# Fitting a minibinder to the sheet edge of a UspA domain

The target was a UspA domain-containing protein from Pseudomonadota, a member of the universal stress protein family. The binding site lay along a β-strand near its C-terminus and spread onto the neighboring helices.

Target sequence: MKVLLAVDGSEYSLDAARFLLEHLDWASARPAVELVTVHPPVPRLPGMGKVVGKAQIERYYADEGAVQLAGAKKLLERAGLNYTARVLIGPIAETLVAHAKSTRCDLILVGNRGMSAAASMLLGSVATKVLHLSAVPVLLVK

Starting minibinder, 79 residues: QTEEEREAAAKRGEELLKKASPQEKKEERELMKLFPDFKNVDTRIDEDEEYYYLYLIYKLVKNGDEYRFYLKFTIPKNN

The predicted pose of the binder on its target:
């Protein structure tokens, strides 16, 4: 069984990871985990193009992605689960669903707990799109 | 959502589920065996021009936290 676990560095995304650790280990088949975070593409602002090289952009994404993945990595390592971590770039829901398909995941786990109005509305929109686009079951933590 | 609306959605969902593919139904049953503490609590139906999208919604409440499992069936409207 292979599970796509989507995190954004928030406590809500970690709740999905904790659920996985509590329930999929119980099911006796230890899952392989595709741990992912999706960063939107950096917009190209007028007058900043001379600063932004491809290598600098890629390092920026890697550094931001490492921060977003850190909490979930610790949880998975403490549980002794086999995982691969990825930083992906693109529209969040579409990128998650495409990656789940290309890596042959059986399940998508995402957090969807509302908190502040700004954060909760955006995460709810991503979760709604994932539900619509996904060909595999989706677990939402509310 | 009123109790009457919930019952109507559940009844319509049962009719649509009869049209879902045998493979999707098998995958739903196999997956829910892994999560026996989840209970079906809701049914939602969306659509576009080509498909009905039937969502079976399962819930678990544990220590004040709520977990929702969404299983989607994609059902062609017609050929």
């Amino acid at each position: 069984m292979k599970v796509l676990l989507a995190v954004d560095g928030s406590e809500y995304s970690l709740d999905a990871a904790r659920f996985l650790l509590e329930h999929l280990d119980w099911a006796s088949a230890r899952p392989a985990v595709e741990l992912v975070t999706v960063h939107p593409p950096v917009p190209r602002l007028p007058g900043m193009g001379k600063v932004v090289g491809k290598a600098q952009i890629e390092r920026y994404y890697a550094d931001e992605g490492a921060v977003q993945l850190a909490g979930a990595k610790k949880l998975l390592e403490r549980a002794g689960l086999n995982y691969t971590a990825r930083v992906l770039i693109g529209p969040i829901a579409e990128t998650l669903v495409a990656h789940a398909k290309s890596t042959r995941c059986d399940l998508i786990l995402v957090g969807n707990r509302g908190m502040s109005a700004a954060a909760s509305m955006l995460l709810g929109s991503v979760a709604t799109k994932v539900l619509h686009l996904s060909a595999v079951p989706v677990l939402l933590v509310k | 959502q009123t109790e009457e609306e919930r019952e109507a959605a559940a009844k319509r969902g049962e009719e649509l589920l009869k049209k879902a593919s045998p493979q999707e139904k098998k995958e739903e049953r196999e997956l829910m065996k892994l999560f026996p503490d989840f209970k079906n609590v809701d049914t939602r139906i969306d659509e576009d021009e080509e498909y009905y999208y039937l969502y079976l919604i399962y819930k678990l409440v544990k220590n004040g936290d709520e977990y929702r499992f969404y299983l989607k069936f994609t059902i062609p409207k017609n050929n």

In the starting model, the binder's third strand paired with the target's backbone at Val138, Leu140 and Lys142. The binder's second helix and the loop after it covered a hydrophobic surface that included target Phe19, Leu24, Pro137 and Leu139.

All structures here were computed, and every effect on binding was judged from a prediction of the interface rather than measured. Each step made one replacement in the parent, meaning the best binder up to that point, and was compared with it.

## The pairing strand and the hydrophobic loop

In step 1, variant p.Lys72Glu behaved in the prediction as a severely compromised binder. Lys72, on the binder's third strand, had hydrogen-bonded to the backbone of target Leu131, His132 and Ser134, where a helix ends. With glutamate, the binder could not be placed reliably. The C-terminal end of a helix exposes carbonyl oxygens, which probably welcomed a positive donor and repelled a carboxylate.

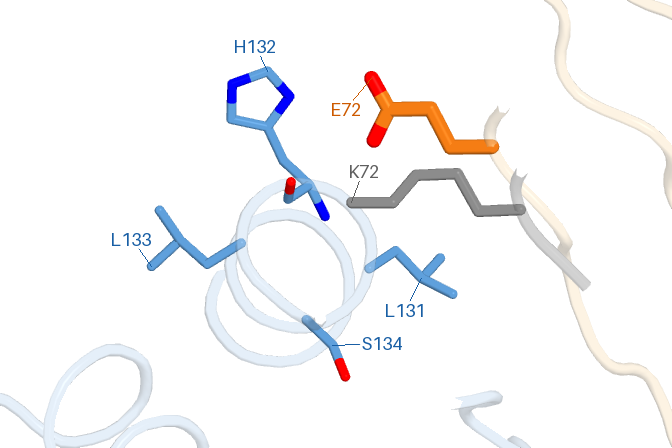
The p.Lys72Glu replacement, with the old side chain in gray, the new one in orange, and target Leu131, His132, Leu133 and Ser134 in blue. Dashes in these pictures mark polar contacts in a single prediction; the text follows the consensus of the predictions, so the two can differ.

Step 2, p.Arg68Phe, left predicted affinity diminished versus the parent. Binder Arg68 had paired with target Leu140 backbone to backbone, and the variant yielded no convincing complex. Phenylalanine can make the same backbone bond, so that contact did not explain the loss.

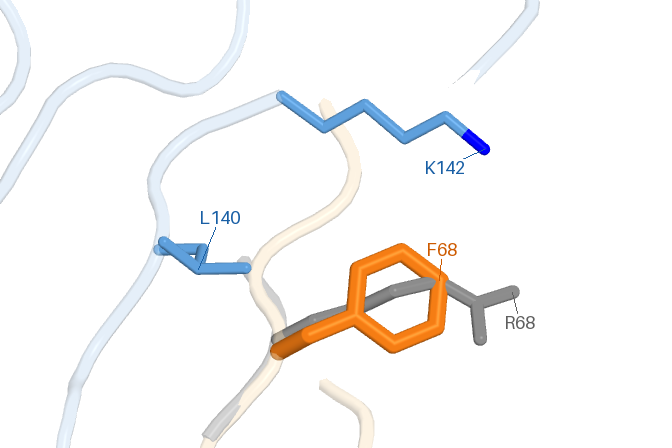
The p.Arg68Phe replacement beside target Leu140 and Lys142.

For the p.Phe38Ile variant of step 3, the computed strength of binding shrank. Phe38, in the binder's loop, had rested against target Phe19 and Leu139, whereas isoleucine found no lasting partner and the binder shifted. Binder Tyr70 and Lys72 gained packing against target Leu123 and Leu131, respectively. However, binder Leu31 left target Pro137, binder Phe69 left target Leu107, and binder Glu66 lost its backbone bond to target Lys142. The ring's reach apparently helped to seat the whole binder.

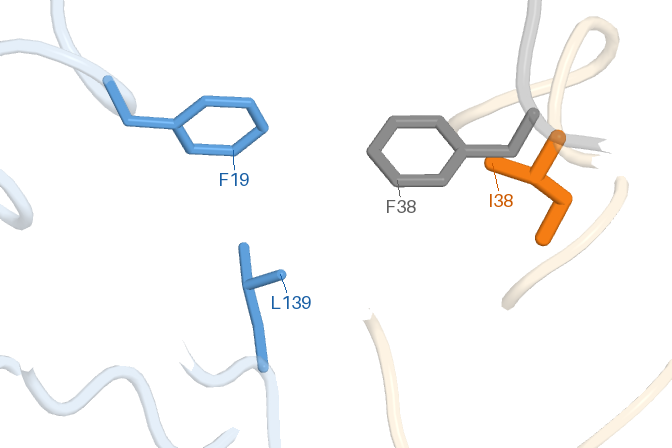
The p.Phe38Ile replacement with target Phe19 and Leu139.

In step 4, variant p.Phe35Arg was modelled as a weaker binder. Phe35, in the same binder loop, had lain against target Phe19 and Leu24, and with arginine the binding mode became uncertain. A charged group probably paid heavily for leaving water to enter this greasy patch.

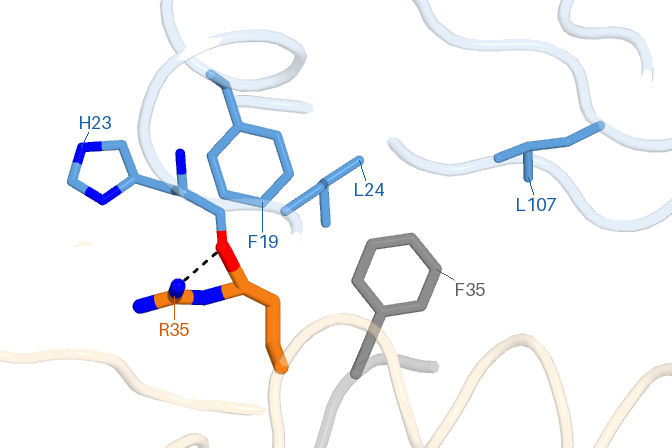
The p.Phe35Arg replacement among target Phe19, His23, Leu24 and Leu107.

Step 5, p.Tyr70Ile, saw expected affinity fall below the parent's. Tyr70, on the binder's pairing strand, had covered target Leu131 and Leu140 while its backbone bonded to target Val138. The variant had no dependable placement. Isoleucine suits strands, but it may have been too short to span those leucines.

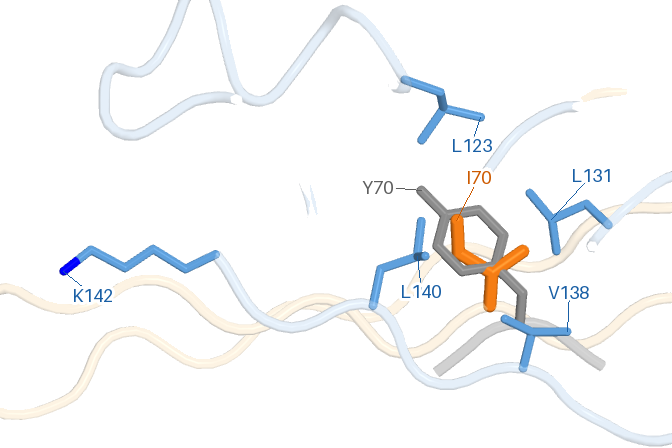
The p.Tyr70Ile replacement with target Leu123, Leu131, Val138, Leu140 and Lys142.

For p.Lys72Tyr, in step 6, the predicted strength of binding shrank sharply. The binder lysine's hydrogen bonds to the backbone of target Leu131, His132 and Ser134 gave way to a poorly defined complex. Tyrosine can donate a hydrogen bond, but its rigid, neutral ring seemed a poor substitute for a flexible cation.

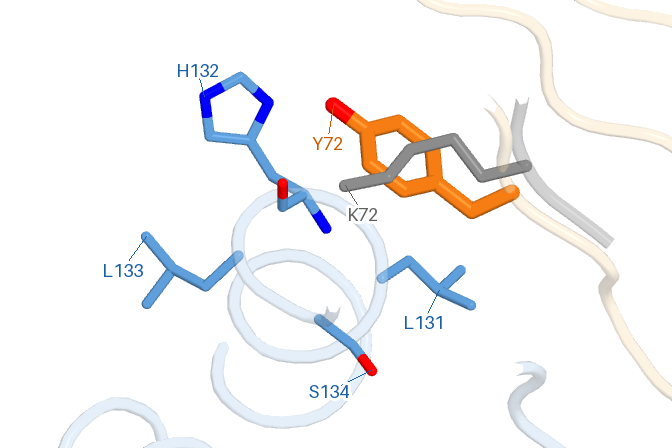
The p.Lys72Tyr variant laid onto the parent's pose, near target Leu131 through Ser134.

In step 7, variant p.Lys72Arg behaved computationally as a binder equivalent to the parent. Arginine kept the bonds to the backbone of target His132 and Ser134, though not Leu131. Set beside glutamate and tyrosine, it suggested that this helix end favored a positively charged donor. Lysine stayed, and the starting design remained the parent.

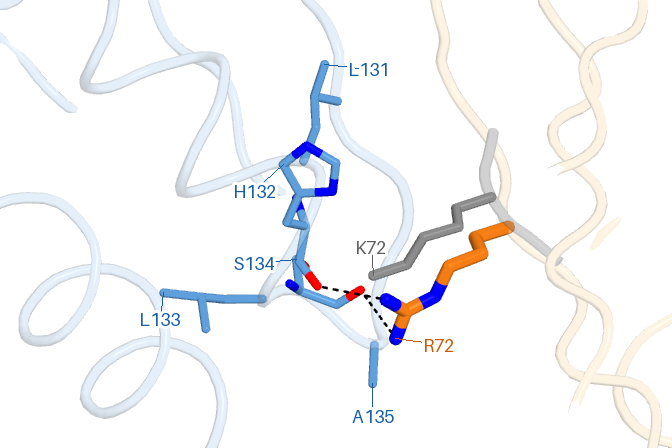
The p.Lys72Arg replacement beside target Leu131 through Ala135.

## Across the binder's second and third strands

Step 8, p.Lys62Gly, left predicted affinity about where the parent had it. Lys62, on the binder's second strand, had only grazed target Glu22 and His23. Glycine made no consistent contact, while binder Leu34 picked up target Ala29. The lysine had apparently contributed little, and the parent was unchanged.

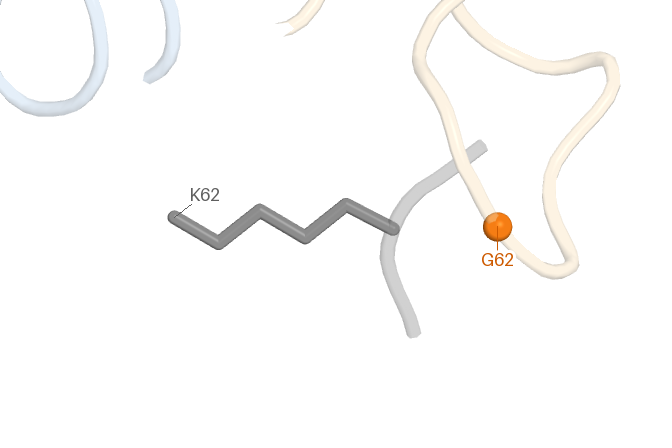
The p.Lys62Gly replacement, with the old binder laid onto the new pose and no target residue near enough to draw.

For the p.Phe69Leu variant of step 9, the modelled strength of binding grew. Phe69, in the middle of the binder's pairing strand, had pressed against target Leu107, Val138 and Leu139, whereas leucine touched only Leu139. Broader contact was thus no guarantee of a better prediction. Perhaps the smaller hydrophobic side chain let the strands settle together more comfortably. This variant became the parent.

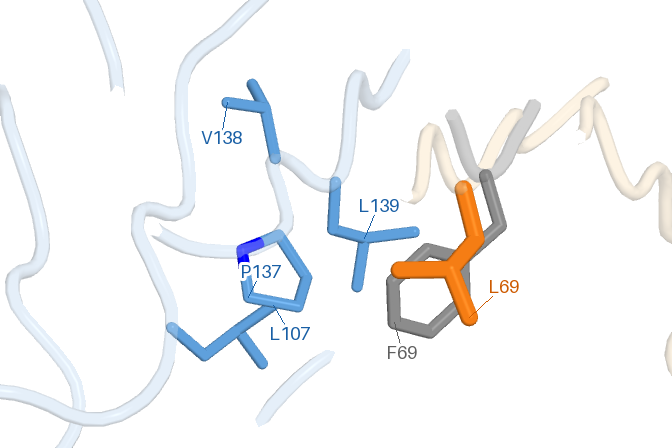
The p.Phe69Leu replacement with target Leu107, Pro137, Val138 and Leu139.

In step 10, variant p.Lys62Leu was predicted to bind much like its new parent. There, binder Lys62 leaned on target His23. Leucine instead brushed target Glu22, and binder Phe35 gained contact with target Trp26. A greasier side chain seemed to add little at this rim, and it was not kept.

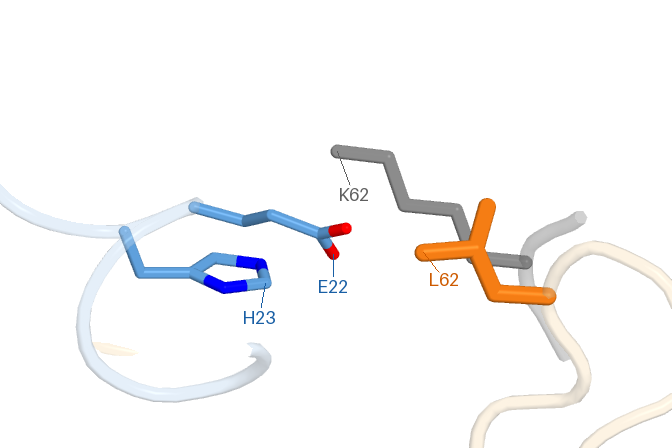
The p.Lys62Leu replacement near target Glu22 and His23.

With p.Glu66Met, in step 11, computed affinity was retained from the parent. Either residue on the binder's pairing strand made the backbone hydrogen bond to target Lys142. That bond needs no particular side chain, which probably explained the tolerance. Glutamate stayed.

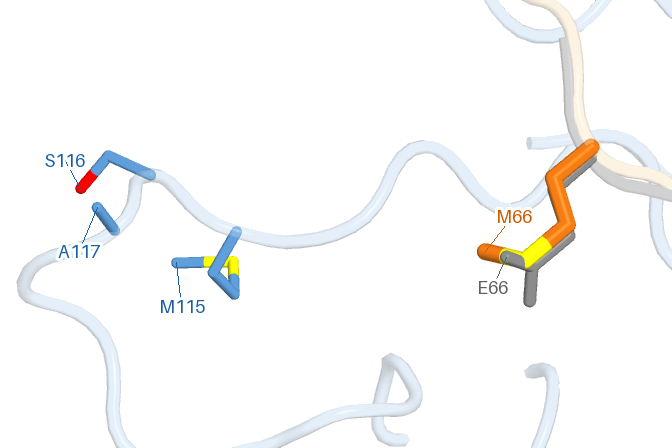
The p.Glu66Met replacement with target Met115, Ser116 and Ala117.

For p.Leu69Thr, in step 12, the expected strength of binding dropped steeply. Binder Leu69 had nestled against target Leu139, and threonine left no trustworthy bound arrangement. Being small and polar, it likely covered this hydrophobic spot poorly. Leucine, which was retained, appeared to strike a balance between threonine and the bulkier phenylalanine.

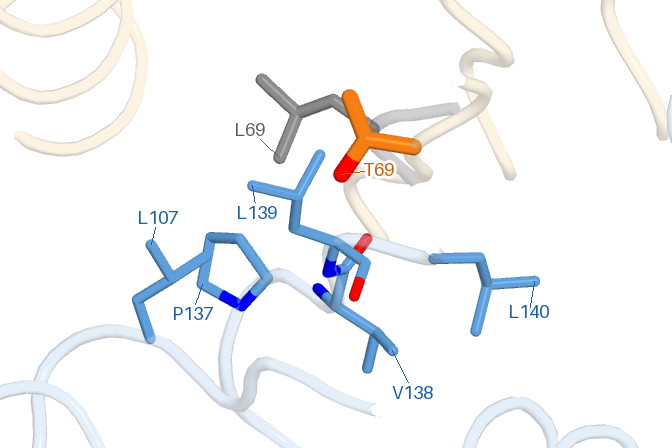
The p.Leu69Thr variant laid onto the parent's pose, with target Leu107 and Pro137 through Leu140.

In step 13, variant p.Lys62Gln was modelled as roughly the parent's equal. Glutamine hydrogen-bonded to target His23, against which the binder's lysine had simply rested. An exposed hydrogen bond competes with water, which may be why it made no more difference than glycine or leucine had. It was not carried forward.

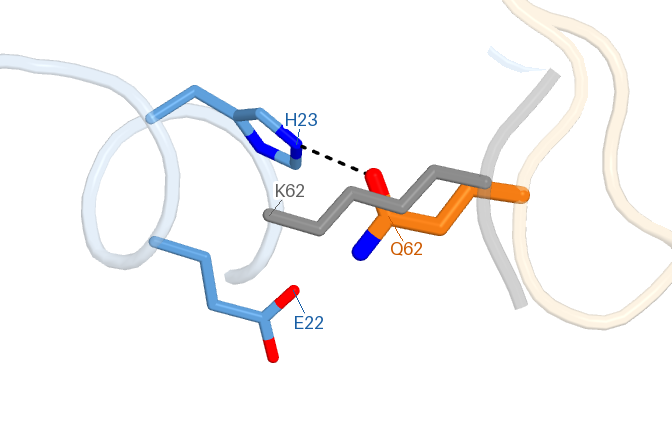
The p.Lys62Gln replacement beside target Glu22 and His23.

Step 14, p.Asp65Lys, improved predicted affinity over the parent. Asp65, early in the binder's third strand, had no regular partner, but lysine lay against target Asp15 and formed a salt bridge with it. Binder Phe35 meanwhile gained target His23 and lost target Leu139. Trading a negative charge for a positive one near a target carboxylate was the likeliest source of the benefit. Lys65 joined Leu69 in the parent.

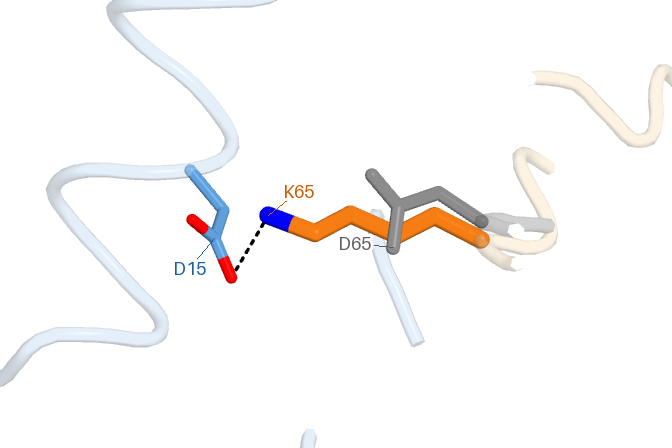
The p.Asp65Lys replacement with target Asp15.

## Along the sheet edge and its flanking helices

For the p.Leu71Ile variant of step 15, the computed strength of binding grew. Both side chains sat on target Pro137. Elsewhere, binder Phe35 regained target Leu139, and binder Lys72 gained a bond to the backbone of target Ser134. Isoleucine branches at its β-carbon, a shape that favors extended backbones, so it may have steadied the pairing strand. The replacement was carried forward.

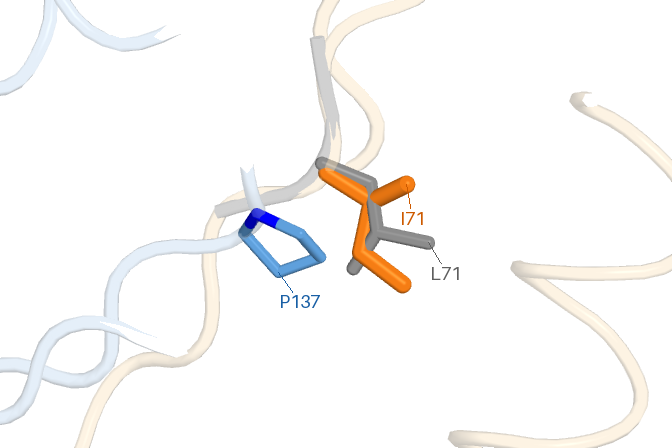
The p.Leu71Ile replacement beside target Pro137.

In step 16, variant p.Lys72Glu, now made on the updated parent, was predicted to be a far poorer binder. The lysine had hydrogen-bonded to the backbone of target His132 and Ser134, while glutamate merely skimmed target Ser134 and Ala135. The gains elsewhere apparently could not offset a negative charge at this helix end, and lysine stayed.

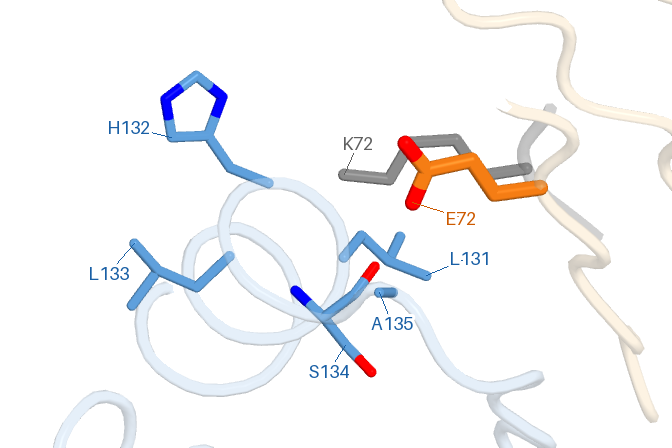
The p.Lys72Glu replacement with target Leu131 through Ala135.

With p.Tyr67Phe, in step 17, modelled affinity held near the parent's. From the binder's pairing strand, either ring lay against target Phe19 and Val141, suggesting that the hydroxyl was dispensable. The parent kept tyrosine.

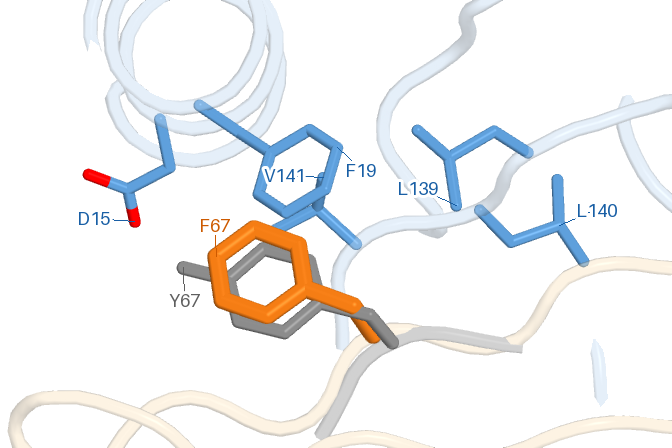
The p.Tyr67Phe replacement among target Asp15, Phe19 and Leu139 through Val141.

For p.Leu34Lys, in step 18, the predicted strength of binding persisted. Leu34, on the binder's second helix, had touched target Met1, and lysine did too. Its hydrocarbon stem could plausibly supply that contact while its charge stayed in water. The replacement was not adopted.

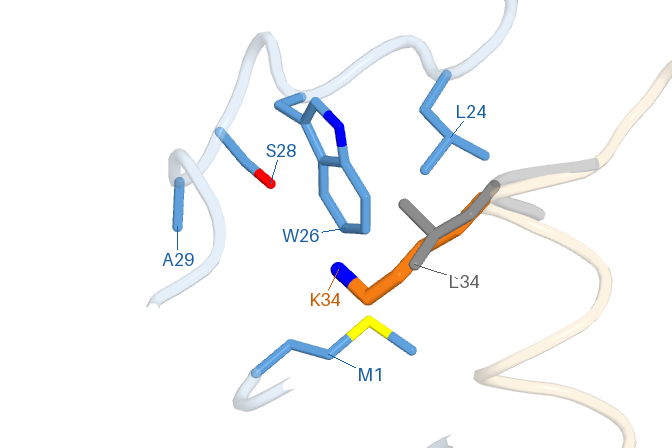
The p.Leu34Lys replacement near target Met1, Leu24, Trp26, Ser28 and Ala29.

In step 19, variant p.Ile71Val behaved in the prediction as a binder on a par with the parent. The shorter valine only just reached target Pro137, where isoleucine had sat snugly, and binder Phe35 lost target Leu139. Since valine is also β-branched, strand preference may have mattered more here than either contact. Isoleucine stayed.

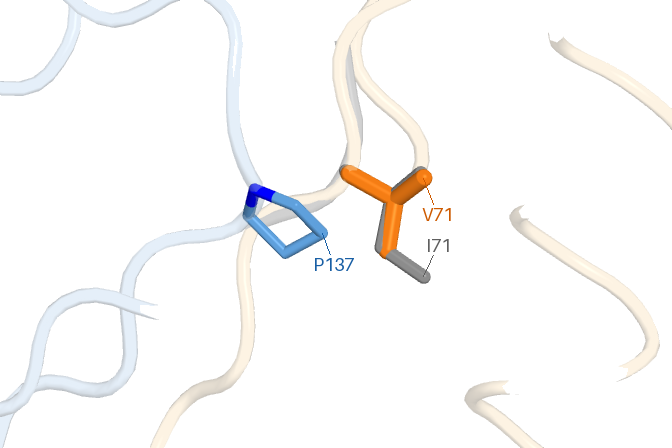
The p.Ile71Val replacement beside target Pro137.

## The whole interface

The best design overall came from step 15 and carried p.Asp65Lys, p.Phe69Leu and p.Leu71Ile. It was predicted to bind far better than the starting design, and its interface was modelled with confidence.

Its sequence: QTEEEREAAAKRGEELLKKASPQEKKEERELMKLFPDFKNVDTRIDEDEEYYYLYLIYKLVKNGKEYRLYIKFTIPKNN

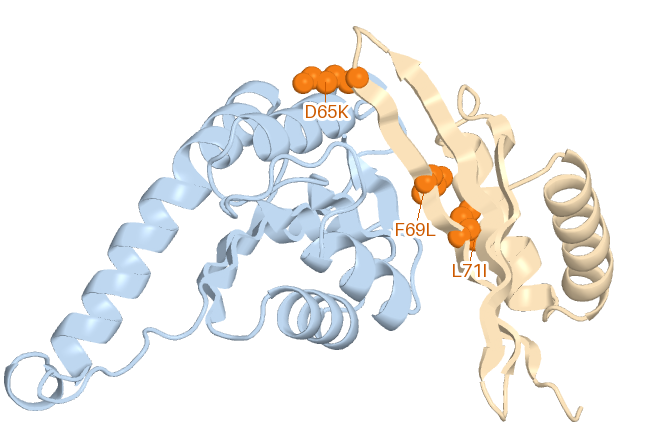
The whole final complex, with the target in pale blue, the binder in pale orange, and side chains that differ from the start as orange spheres.

The predictions favored a binder strand whose residues 66, 68 and 70 paired with the backbone of target Lys142, Leu140 and Val138, with a positive charge toward each end. At binder position 65, that meant lysine facing target Asp15. At position 72, it meant lysine or arginine reaching the target's backbone at His132 and Ser134.

Between those charges, they favored hydrophobic side chains of particular shapes on the binder: leucine at 69 against target Leu139, tyrosine at 70 across target Leu131 and Leu140, and isoleucine or valine at 71 by target Pro137. Tyrosine and phenylalanine served about equally at binder position 67, while the binder's loop did best with Phe35 and Phe38 around target Phe19. Binder positions 34, 62 and 66 tolerated the replacements tried.

The predictions argued against arginine at binder position 35, isoleucine in place of the rings at 38 and 70, and, for unclear reasons, phenylalanine at 68. They argued most strongly against a small polar threonine at binder position 69, and against giving up the positive donor at 72 for glutamate or tyrosine.